# Side-chain replacements in a nanobody against a RelE/ParE family toxin

Our target is a type II toxin-antitoxin system RelE/ParE family toxin from Gammaproteobacteria.

Target sequence: MTLLYTFHPLADAKQDEIWHYTYQQWGMQQADKYIDGLHAILQTVAENMKHPKVRSLPPEVTTGVFFVHYGKHYVFFRRAAEHLPEHIQVLTILHDNMDIPARVKEDLDALEQDWGDNFIHE

Starting nanobody, numbered sequentially along the chain: ELQLVESGGGLVQAGGSLTVSCAASGFSLRHRHMGWSRQAPGKERELVAYIYINGLTYYEDTVKGRFTISRDNAKNTLYLQMNSLKPEDTAMYYCARSYGPPNEFYYWGQGTQVTVSG

Predicted structure:
Amino acid sequence: MTLLYTFHPLADAKQDEIWHYTYQQWGMQQADKYIDGLHAILQTVAENMKHPKVRSLPPEVTTGVFFVHYGKHYVFFRRAAEHLPEHIQVLTILHDNMDIPARVKEDLDALEQDWGDNFIHE
Amino acid sequence: ELQLVESGGGLVQAGGSLTVSCAASGFSLRHRHMGWSRQAPGKERELVAYIYINGLTYYEDTVKGRFTISRDNAKNTLYLQMNSLKPEDTAMYYCARSYGPPNEFYYWGQGTQVTVSG
């Protein structure tokens, strides 16, 4: 089975935070199960970007960024560059209890400032 | 706090075997691409072995057939079993994690020394 998604370093760090918090609250089995589900939905949407759960961010926030809701988190991603084997790149992950519009804007602005048009390409 | 702690290095005679280990904390090995790299004195760090999230493995040509990367998700520990060791395998061995492509490691342990005499 080929993995069709990858994580931006910011999103990868968010994944660590989610696992660690869940581990501290409910132990390793629950933390692993939650992240297993995250990877399952990511593979599903990478295989079919027209999946009914995939939404787009409003154009006034940005263009080309999509999201899904999984568990207690919103997962934000974009299409990977055309020549890469993966289909999507996860940009950030935000908990339901955050001010999502403000935090997603903040994260996306930071990604654009730090990398400009730096897409992961190897 | 994220940590990768390597252990199990040491001195071994040529032709011998050694297993090095990497205990991970602060994140789950189960959900990461992981690898072993090594650095000999005066040389660049080089990839040795890589394991994808889905369990597929990759080996550098010079170690293929002699080294085996594996993980124990219940113990959150990565392993490198090294057989038929040669003096040119002498190096500091580093556990590392990657966010996607092979050779794009972004977090490293402190390393464990493997010295092959003879």
């Amino acid at each position: 089975m080929t993995l069709l998604y990858t994580f931006h370093p910011l999103a990868d760090a968010k994944q660590d935070e989610i696992w660690h918090y869940t581990y501290q609250q409910w132990g390793m089995q629950q933390a692993d199960k939650y992240i297993d589900g995250l990877h399952a939905i990511l593979q599903t949407v990478a295989e079919n970007m027209k999946h009914p759960k995939v939404r787009s961010l409003p154009p006034e926030v940005t263009t080309g960024v999509f999201f899904v809701h999984y568990g207690k988190h919103y997962v934000f991603f974009r299409r990977a560059a055309e020549h890469l084997p993966e289909h999507i790149q996860v940009l950030t992950i935000l908990h339901d209890n955050m001010d999502i519009p403000a935090r997603v804007k903040e994260d996306l602005d930071a990604l654009e400032q730090d990398w400009g048009d730096n897409f992961i390409h190897e | 706090e994220l940590q990768l702690v390597e252990s199990g290095g040491g001195l071994v005679q040529a032709g011998g075997s050694l297993t090095v280990s990497c205990a991970a904390s602060g994140f789950s090995l189960r959900h990461r691409h992981m690898g072993w790299s090594r650095q000999a004195p005066g040389k660049e760090r080089e990839l040795v072995a890589y394991i994808y999230i889905n369990g597929l493995t990759y080996y550098e040509d010079t170690v293929k057939g002699r080294f085996t990367i594996s993980r124990d998700n219940a113990k959150n520990t990565l392993y490198l079993q090294m057989n038929s060791l040669k003096p040119e395998d002498t190096a500091m061995y580093y556990c590392a994690r990657s966010y996607g492509p092979p050779n794009e490691f972004y977090y490293w342990g402190q390393g464990t020394q493997v010295t092959v005499s003879g």

All the structures and effects we discuss come from a structure prediction model, and none is a measurement.

## Trial 1: S to R at position 28

We begin in the binder's CDR1, with S to R at position 28. This replacement is predicted to be advantageous. The starting nanobody cannot be placed reliably on the toxin, but now R28 lies against target W19 and forms a salt bridge with target D32. Arginine plausibly suits this spot because it can cover an aromatic ring while offering a positive charge to a nearby acid. This variant becomes our baseline, the best design so far.

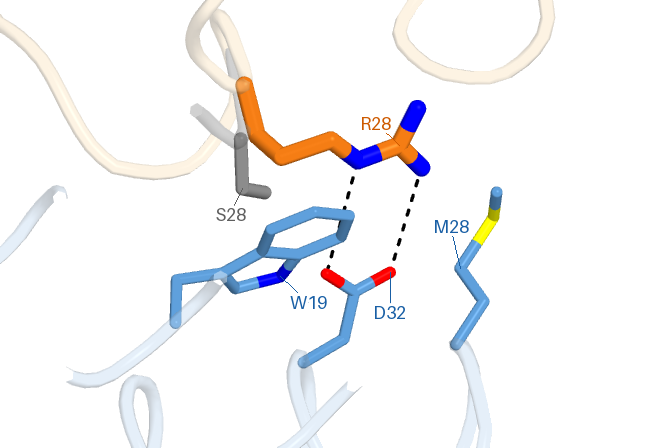
S to R at position 28, with the old side chain gray, the new one orange, and target W19, M28 and D32 blue. The close-ups each come from a single predicted structure, whose polar contacts are dashed; the text follows the consensus of the predictions, so the two can differ.

## Trial 2: R to S at position 28, N to G at position 54

Now take R to S at position 28 together with N to G at position 54, in CDR2. Predicted affinity decreases sharply. In the baseline, R28 engages target W19 and D32, and N54 rests on target L3. Without those side chains, no dependable binding arrangement emerges, and we cannot apportion the loss. The baseline stays.

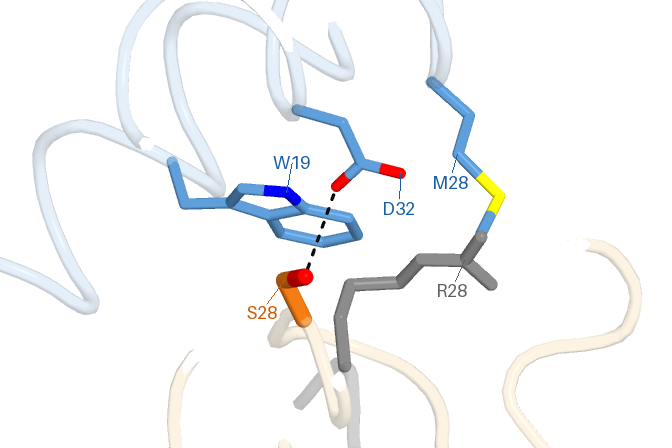
R to S at position 28, beside target W19, M28 and D32.

## Trial 3: R to E at position 28, R to H at position 97

Here R to E at position 28 accompanies R to H at position 97, in CDR3. The pair is predicted to be severely damaging. Baseline R97 forms salt bridges with target D12 and D16, much as R28 does with target D32. Glutamate reverses the charge and histidine is mostly neutral, so a poorer match to this acidic surface may explain why the complex becomes uncertain. We keep both arginines.

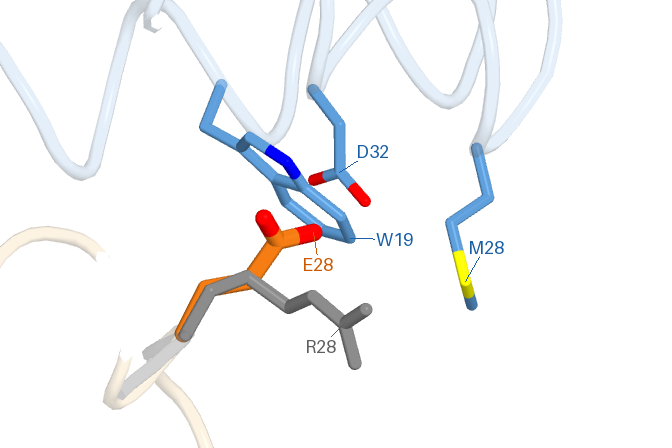
R to E at position 28, overlaid on the earlier design's pose, with target W19, M28 and D32.

## Trial 4: R to S at position 28, Y to N at position 99

With R to S at position 28 and Y to N at position 99, in CDR3, the design ranks worse. S28 still meets target W19, but the salt bridge is gone. N99 gives up tyrosine's contact with target P9, while touching D12 and hydrogen bonding through its backbone to T6. Elsewhere, binder G26 loses its bond to target H20, and binder H31 and I53 gain contacts with target H39 and L3, respectively. Those gains apparently fall short, and the baseline holds.

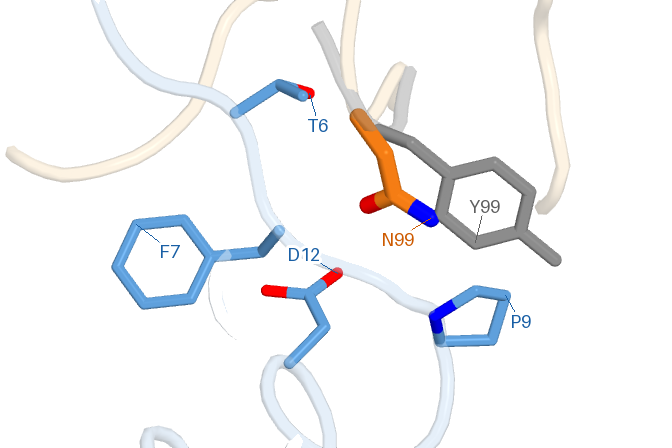
Y to N at position 99, with target T6, F7, P9 and D12.

## Trial 5: R to K at position 30, P to G at position 101

Next come R to K at position 30, in CDR1, and P to G at position 101, in CDR3. They are predicted to be tolerated, with little net change. Lysine preserves the salt bridge to target D36, though not arginine's contact with D32. Glycine gives up proline's contact with target T6, while binder H33 gains a hydrogen bond to the backbone of target Y5. Gains and losses may cancel. Neither replacement is adopted here.

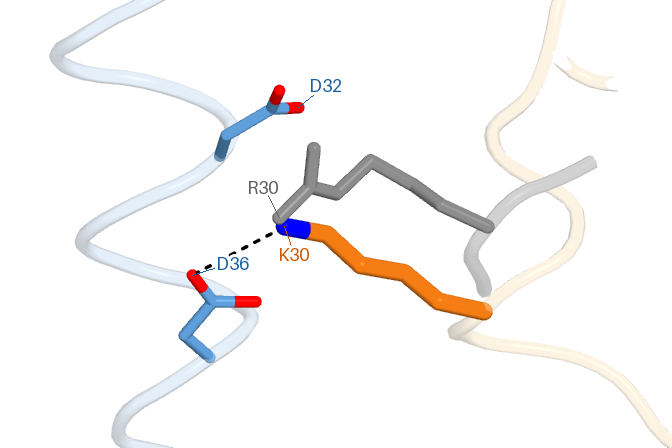
R to K at position 30, near target D32 and D36.

## Trial 6: G to Y at position 26, H to N at position 33

Within CDR1, we combine G to Y at position 26 with H to N at position 33. Computed binding goes up substantially. Y26 retains glycine's backbone hydrogen bond to target H20 and adds a side chain that lies against D16 and H20. N33 only grazes target L3, where histidine sat more closely, but binder I53 now reaches L3, and binder Y99 meets target F7. Broader packing is a reasonable explanation, although we cannot credit either replacement alone. Both enter the baseline.

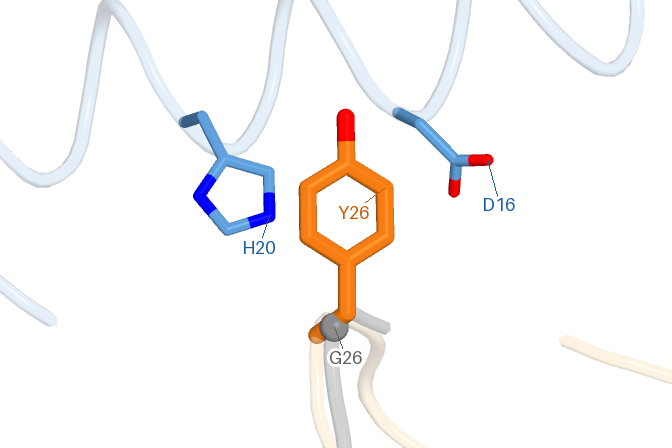
G to Y at position 26, with target D16 and H20.

## Trial 7: Y to G at position 26, Y to Q at position 106

Consider Y to G at position 26 alongside Y to Q at position 106, in CDR3. Predicted affinity is essentially unchanged. Position 26 lets go of target D16 and H20, and binder Y99 leaves target F7. Q106 brushes target D12, whereas Y106 had no lasting partner. These contacts do not explain the even result, which cautions us against attributing the previous gain to Y26 alone. The baseline keeps both tyrosines.

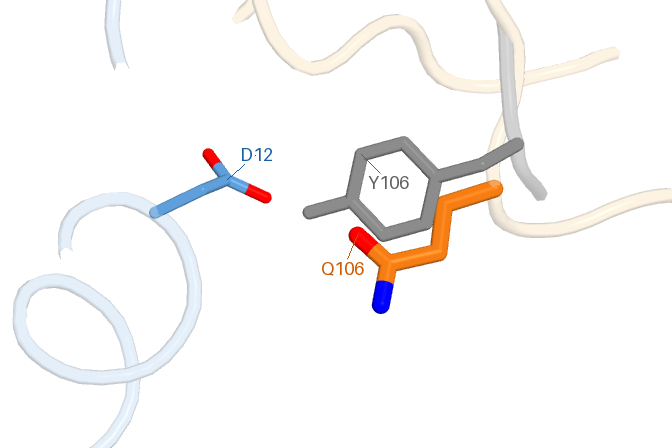
Y to Q at position 106, near target D12.

## Trial 8: Y to L at position 99, P to G at position 101

In CDR3, Y to L at position 99 and P to G at position 101 are together predicted to boost binding. Like tyrosine, L99 contacts target P9 and D12 and pairs its backbone with that of F7. It stops packing against F7 but adds a backbone hydrogen bond to target T6. G101 trades proline's contact with T6 for a backbone hydrogen bond to target E86, and the backbone of binder H31 now bonds to target H39.

Perhaps a smaller side chain and a more flexible loop let the main chain settle more favorably. Glycine brought no net gain when paired with K30, so context may matter. We carry both replacements forward.

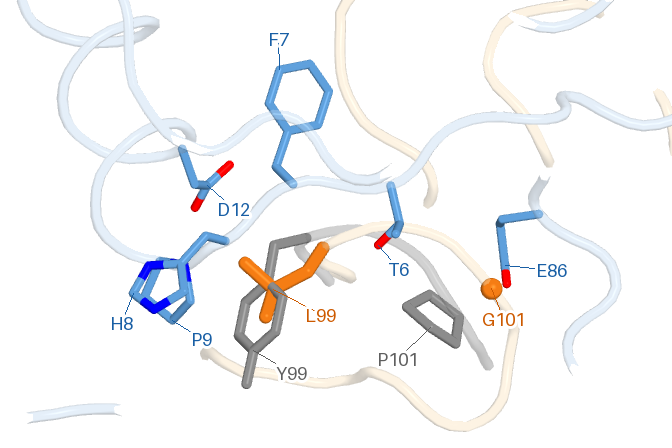
Y to L at position 99 and P to G at position 101, with target T6 through P9, D12 and E86.

## Trial 9: L to F at position 56

We turn to CDR2 for L to F at position 56. The design ranks about the same. Leucine lies against target M1 and T2, while phenylalanine contacts only M1. Both are hydrophobic, and the end of the target chain may be accommodating enough for either shape. Leucine stays.

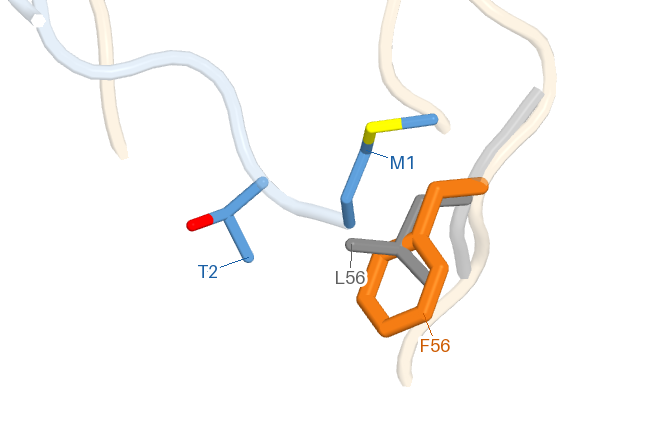
L to F at position 56, beside target M1 and T2.

## Trial 10: R to Q at position 32

What about R to Q at position 32, in the binder's CDR1? Computed binding goes down steeply. Arginine forms salt bridges with target D12 and D16, hydrogen bonds to the D12 backbone, and both bonds to and leans on Q15. Glutamine, shorter and uncharged, merely skims these residues. Binder H31 also loses its bond to target H39, although binder L99 gains contact with target F7. This lone replacement points directly to R32, probably for both its reach and its charge, and we retain it.

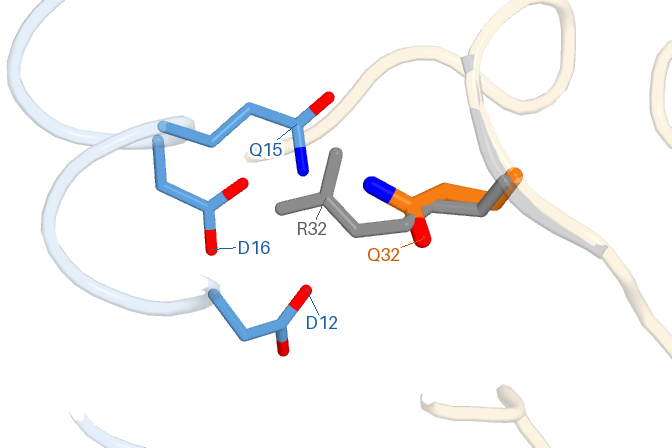
R to Q at position 32, with target D12, Q15 and D16.

## Trial 11: H to Y at position 31, E to Y at position 104

This trial pairs H to Y at position 31, in CDR1, with E to Y at position 104, in CDR3. It ranks far worse. Baseline H31 nestles against target D32 and I35, with hydrogen bonds involving D32, D36 and H39. Binder E104 bonds to target T6 but sits near the like charge of E86. Removing that repulsion might sound helpful, yet the variant has no reliable placement. Either bulky ring could be responsible, and neither is kept.

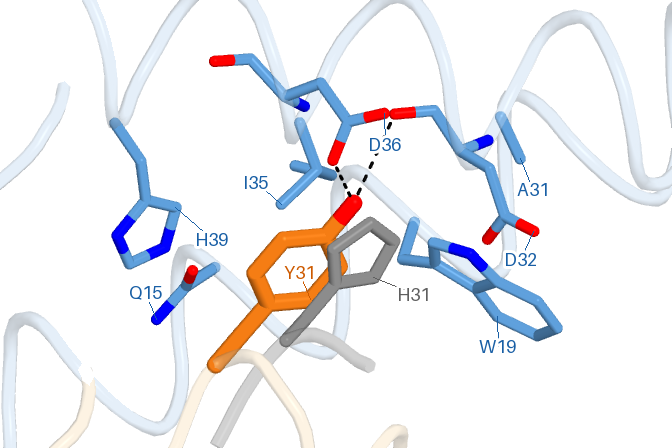
H to Y at position 31, among target residues including D32, I35, D36 and H39.

## Trial 12: Y to N at position 107

At the end of CDR3, Y to N at position 107 is predicted to diminish binding greatly. Tyrosine makes only glancing contact with target D12, and asparagine makes none that persists. Farther away, binder Y52 leaves target L3, and binder H31 exchanges its bond to target H39 for packing. The local contacts hardly explain so large a loss, so Y107 may support the nanobody's own loop structure. It stays.

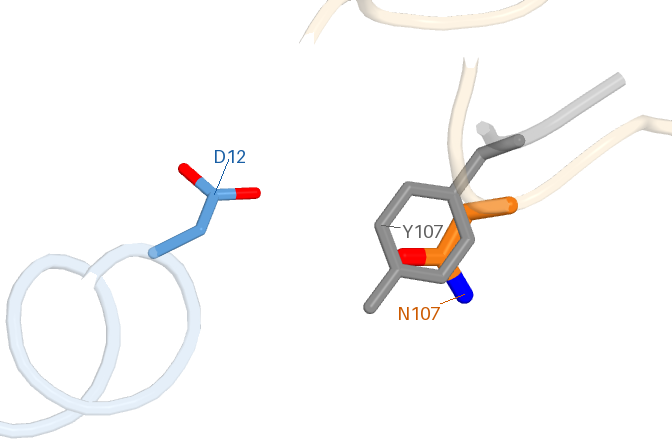
Y to N at position 107, near target D12.

## Trial 13: L to I at position 56, L to F at position 99

Now we have L to I at position 56 and L to F at position 99. Predicted affinity decreases. I56 holds target M1 but loses T2. F99 keeps its interactions with target F7, P9 and D12 but lacks the backbone bond to T6, and binder H31 loses its bond to target H39. Losing T2 was tolerated in trial 9, which makes position 99 the likelier cause without proving it. Both leucines remain.

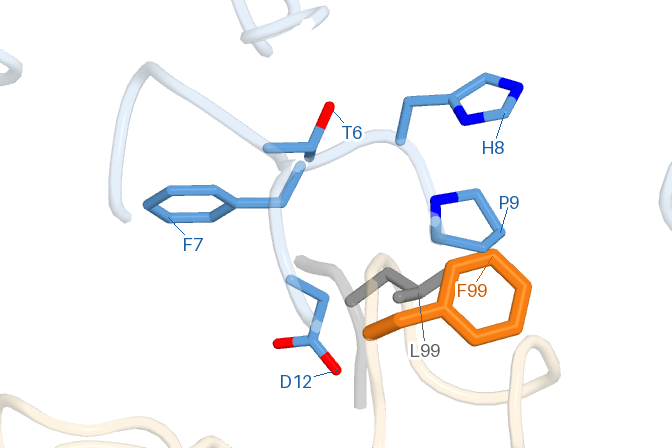
L to F at position 99, with target T6 through P9 and D12.

## Trial 14: R to N at position 30, I to K at position 53

Together, R to N at position 30 and I to K at position 53, in CDR2, are predicted to be highly damaging. In the baseline, R30 pairs with target D36, and I53 sits against target L3 and H39. The variant's position on the toxin is uncertain. Asparagine cannot form the salt bridge, and lysine brings charge to a partly nonpolar patch, so either could contribute. We take neither forward.

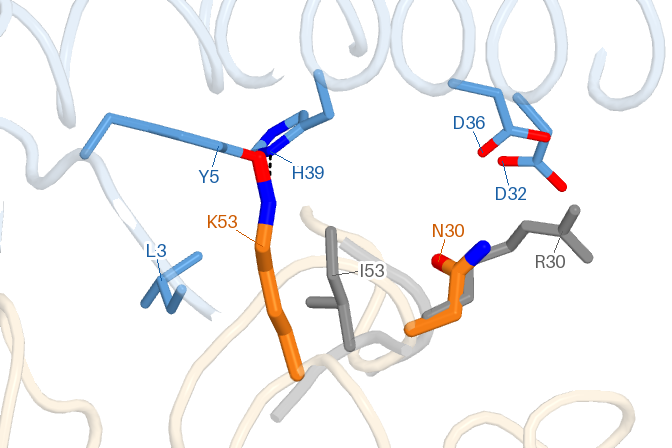
I to K at position 53 and R to N at position 30, with target L3, Y5, D32, D36 and H39.

## Trial 15: H to M at position 31, R to K at position 97

Take H to M at position 31 with R to K at position 97. Computed binding goes down dramatically, and no trustworthy complex emerges. Methionine lacks histidine's capacity to donate side-chain hydrogen bonds to target D32 and D36. Lysine keeps the positive charge but may not span target D12 and D16 as arginine's broad tip does. We cannot separate these effects, and the baseline stands.

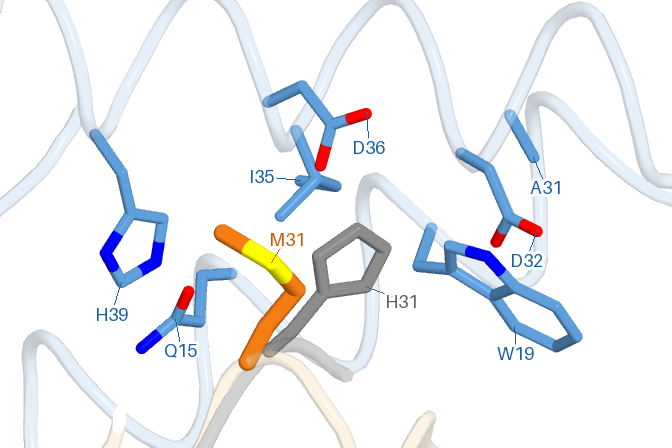
H to M at position 31, with surrounding target residues including D32, I35, D36 and H39.

## Trial 16: R to H at position 30, H to L at position 31

Here the replacements are neighbors: R to H at position 30 and H to L at position 31. Computed binding holds roughly level. H30 hydrogen bonds to target D32, and the salt bridge to D36 disappears. L31 loses histidine's hydrogen bonds but still fits against target D32 and I35. Binder R28 picks up target M28, while binder I53 leaves target L3. So the original polar contacts seem dispensable in this combination. The baseline is unchanged.

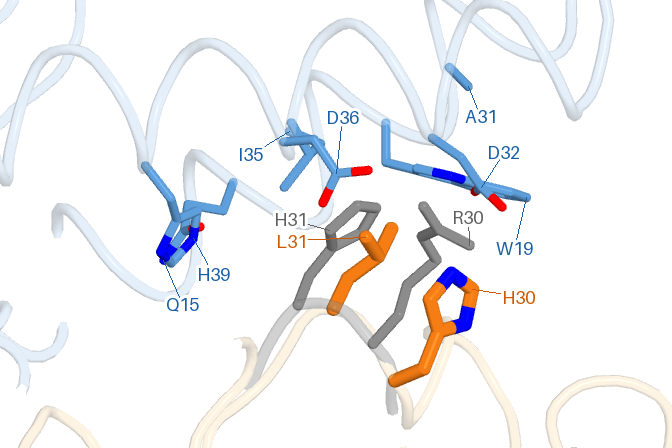
R to H at position 30 and H to L at position 31, with target residues including D32, I35 and D36.

## Trial 17: L to M at position 99, Y to F at position 106

Back in CDR3, we combine L to M at position 99 with Y to F at position 106. Predicted affinity decreases by a wide margin. Yet M99 reproduces leucine's backbone bonds to target T6 and F7 and its packing with P9 and D12. F106 touches target P9, just as Y106 does in the current baseline. The contacts leave this result unexplained, and we keep neither replacement.

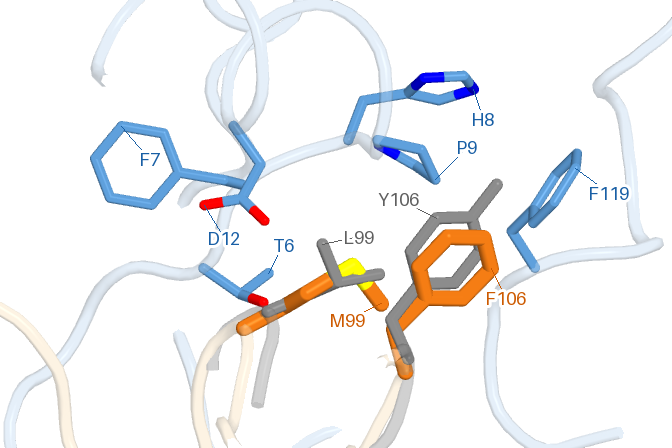
L to M at position 99 and Y to F at position 106, with target T6 through P9, D12 and F119.

## Trial 18: Y to F at position 52, I to P at position 53

In CDR2, Y to F at position 52 comes with I to P at position 53. The variant ranks much worse. Both original residues rest on target L3, and I53 also reaches target H39, whereas the variant cannot be positioned with confidence. Proline may distort the loop, though the missing tyrosine hydroxyl could matter too. Y52 and I53 stay.

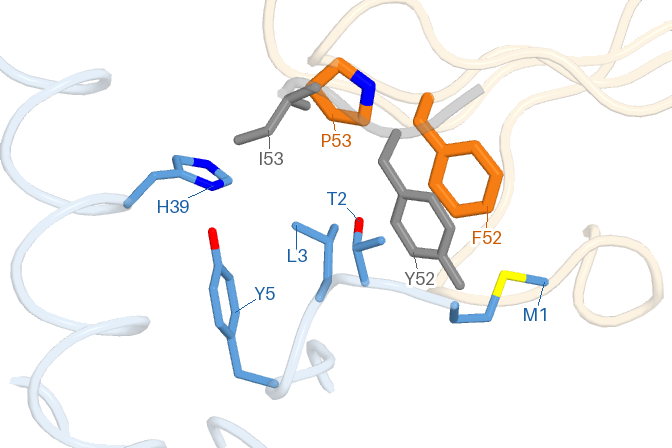
Y to F at position 52 and I to P at position 53, with target M1, T2, L3, Y5 and H39.

## Trial 19: L to S at position 99, Y to W at position 106

Consider L to S at position 99 with Y to W at position 106. The combination is predicted to diminish binding. Serine adds a side-chain hydrogen bond to the backbone of target F7, but loses leucine's contact with P9 and its bond to T6. W106 keeps target P9 and extends to F119, while binder H31 loses its bond to target H39. The new contacts apparently do not repay the losses, so the baseline stays.

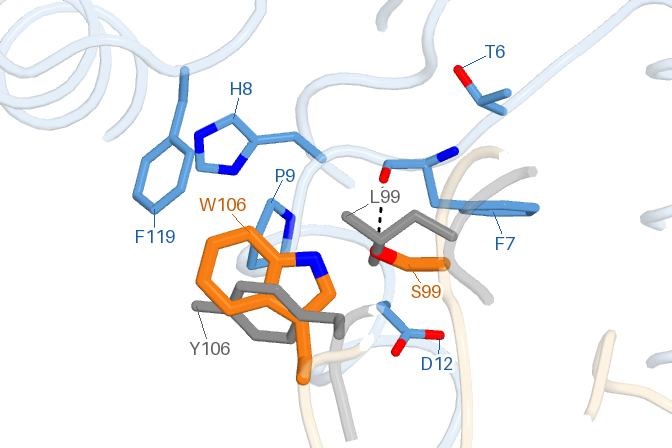
L to S at position 99 and Y to W at position 106, with target T6 through P9, D12 and F119.

## The resulting design and what the target favors

The best design overall comes from trial 8. It carries G to Y at position 26, S to R at position 28, H to N at position 33, Y to L at position 99 and P to G at position 101. It ranks far better than the start, and its interface is predicted with confidence.

Final sequence: ELQLVESGGGLVQAGGSLTVSCAASYFRLRHRNMGWSRQAPGKERELVAYIYINGLTYYEDTVKGRFTISRDNAKNTLYLQMNSLKPEDTAMYYCARSLGGPNEFYYWGQGTQVTVSG

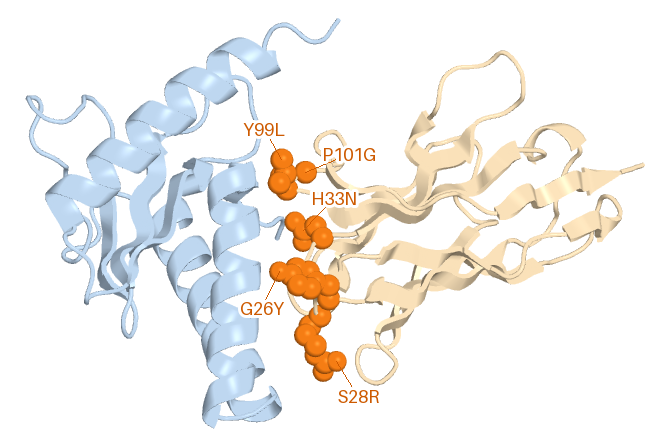
The whole final complex, with the target pale blue, the binder pale orange and side chains that differ from the start as orange spheres.

So what does this target want? First, the predictions favor arginines facing its acidic helices: binder R28 at target W19 and D32, and binder R32 and R97 at target D12 and D16. Single replacements support R28 and R32, while the case for R97 rests on paired changes. Binder positions 30 and 31 allow some variation, including histidine and leucine together. Y26 and N33 are favored as a pair, though Y26 does not appear essential.

Second, the predictions favor nonpolar packing near the target's N terminus. Binder Y52, I53 and N54 cover target L3, and position 56 accepts leucine or phenylalanine. In CDR3, the preferred combination is L99 with G101, which provides packing against target P9 and backbone hydrogen bonds to T6, F7 and E86.

Finally, the predictions argue against giving up the arginines at binder positions 28, 32 and 97. They also disfavor the tested combinations with lysine or proline at 53, tyrosine or methionine at 31, or a substitute for L99. And they favor keeping Y107, a reminder that a residue with very little target contact can still matter a great deal.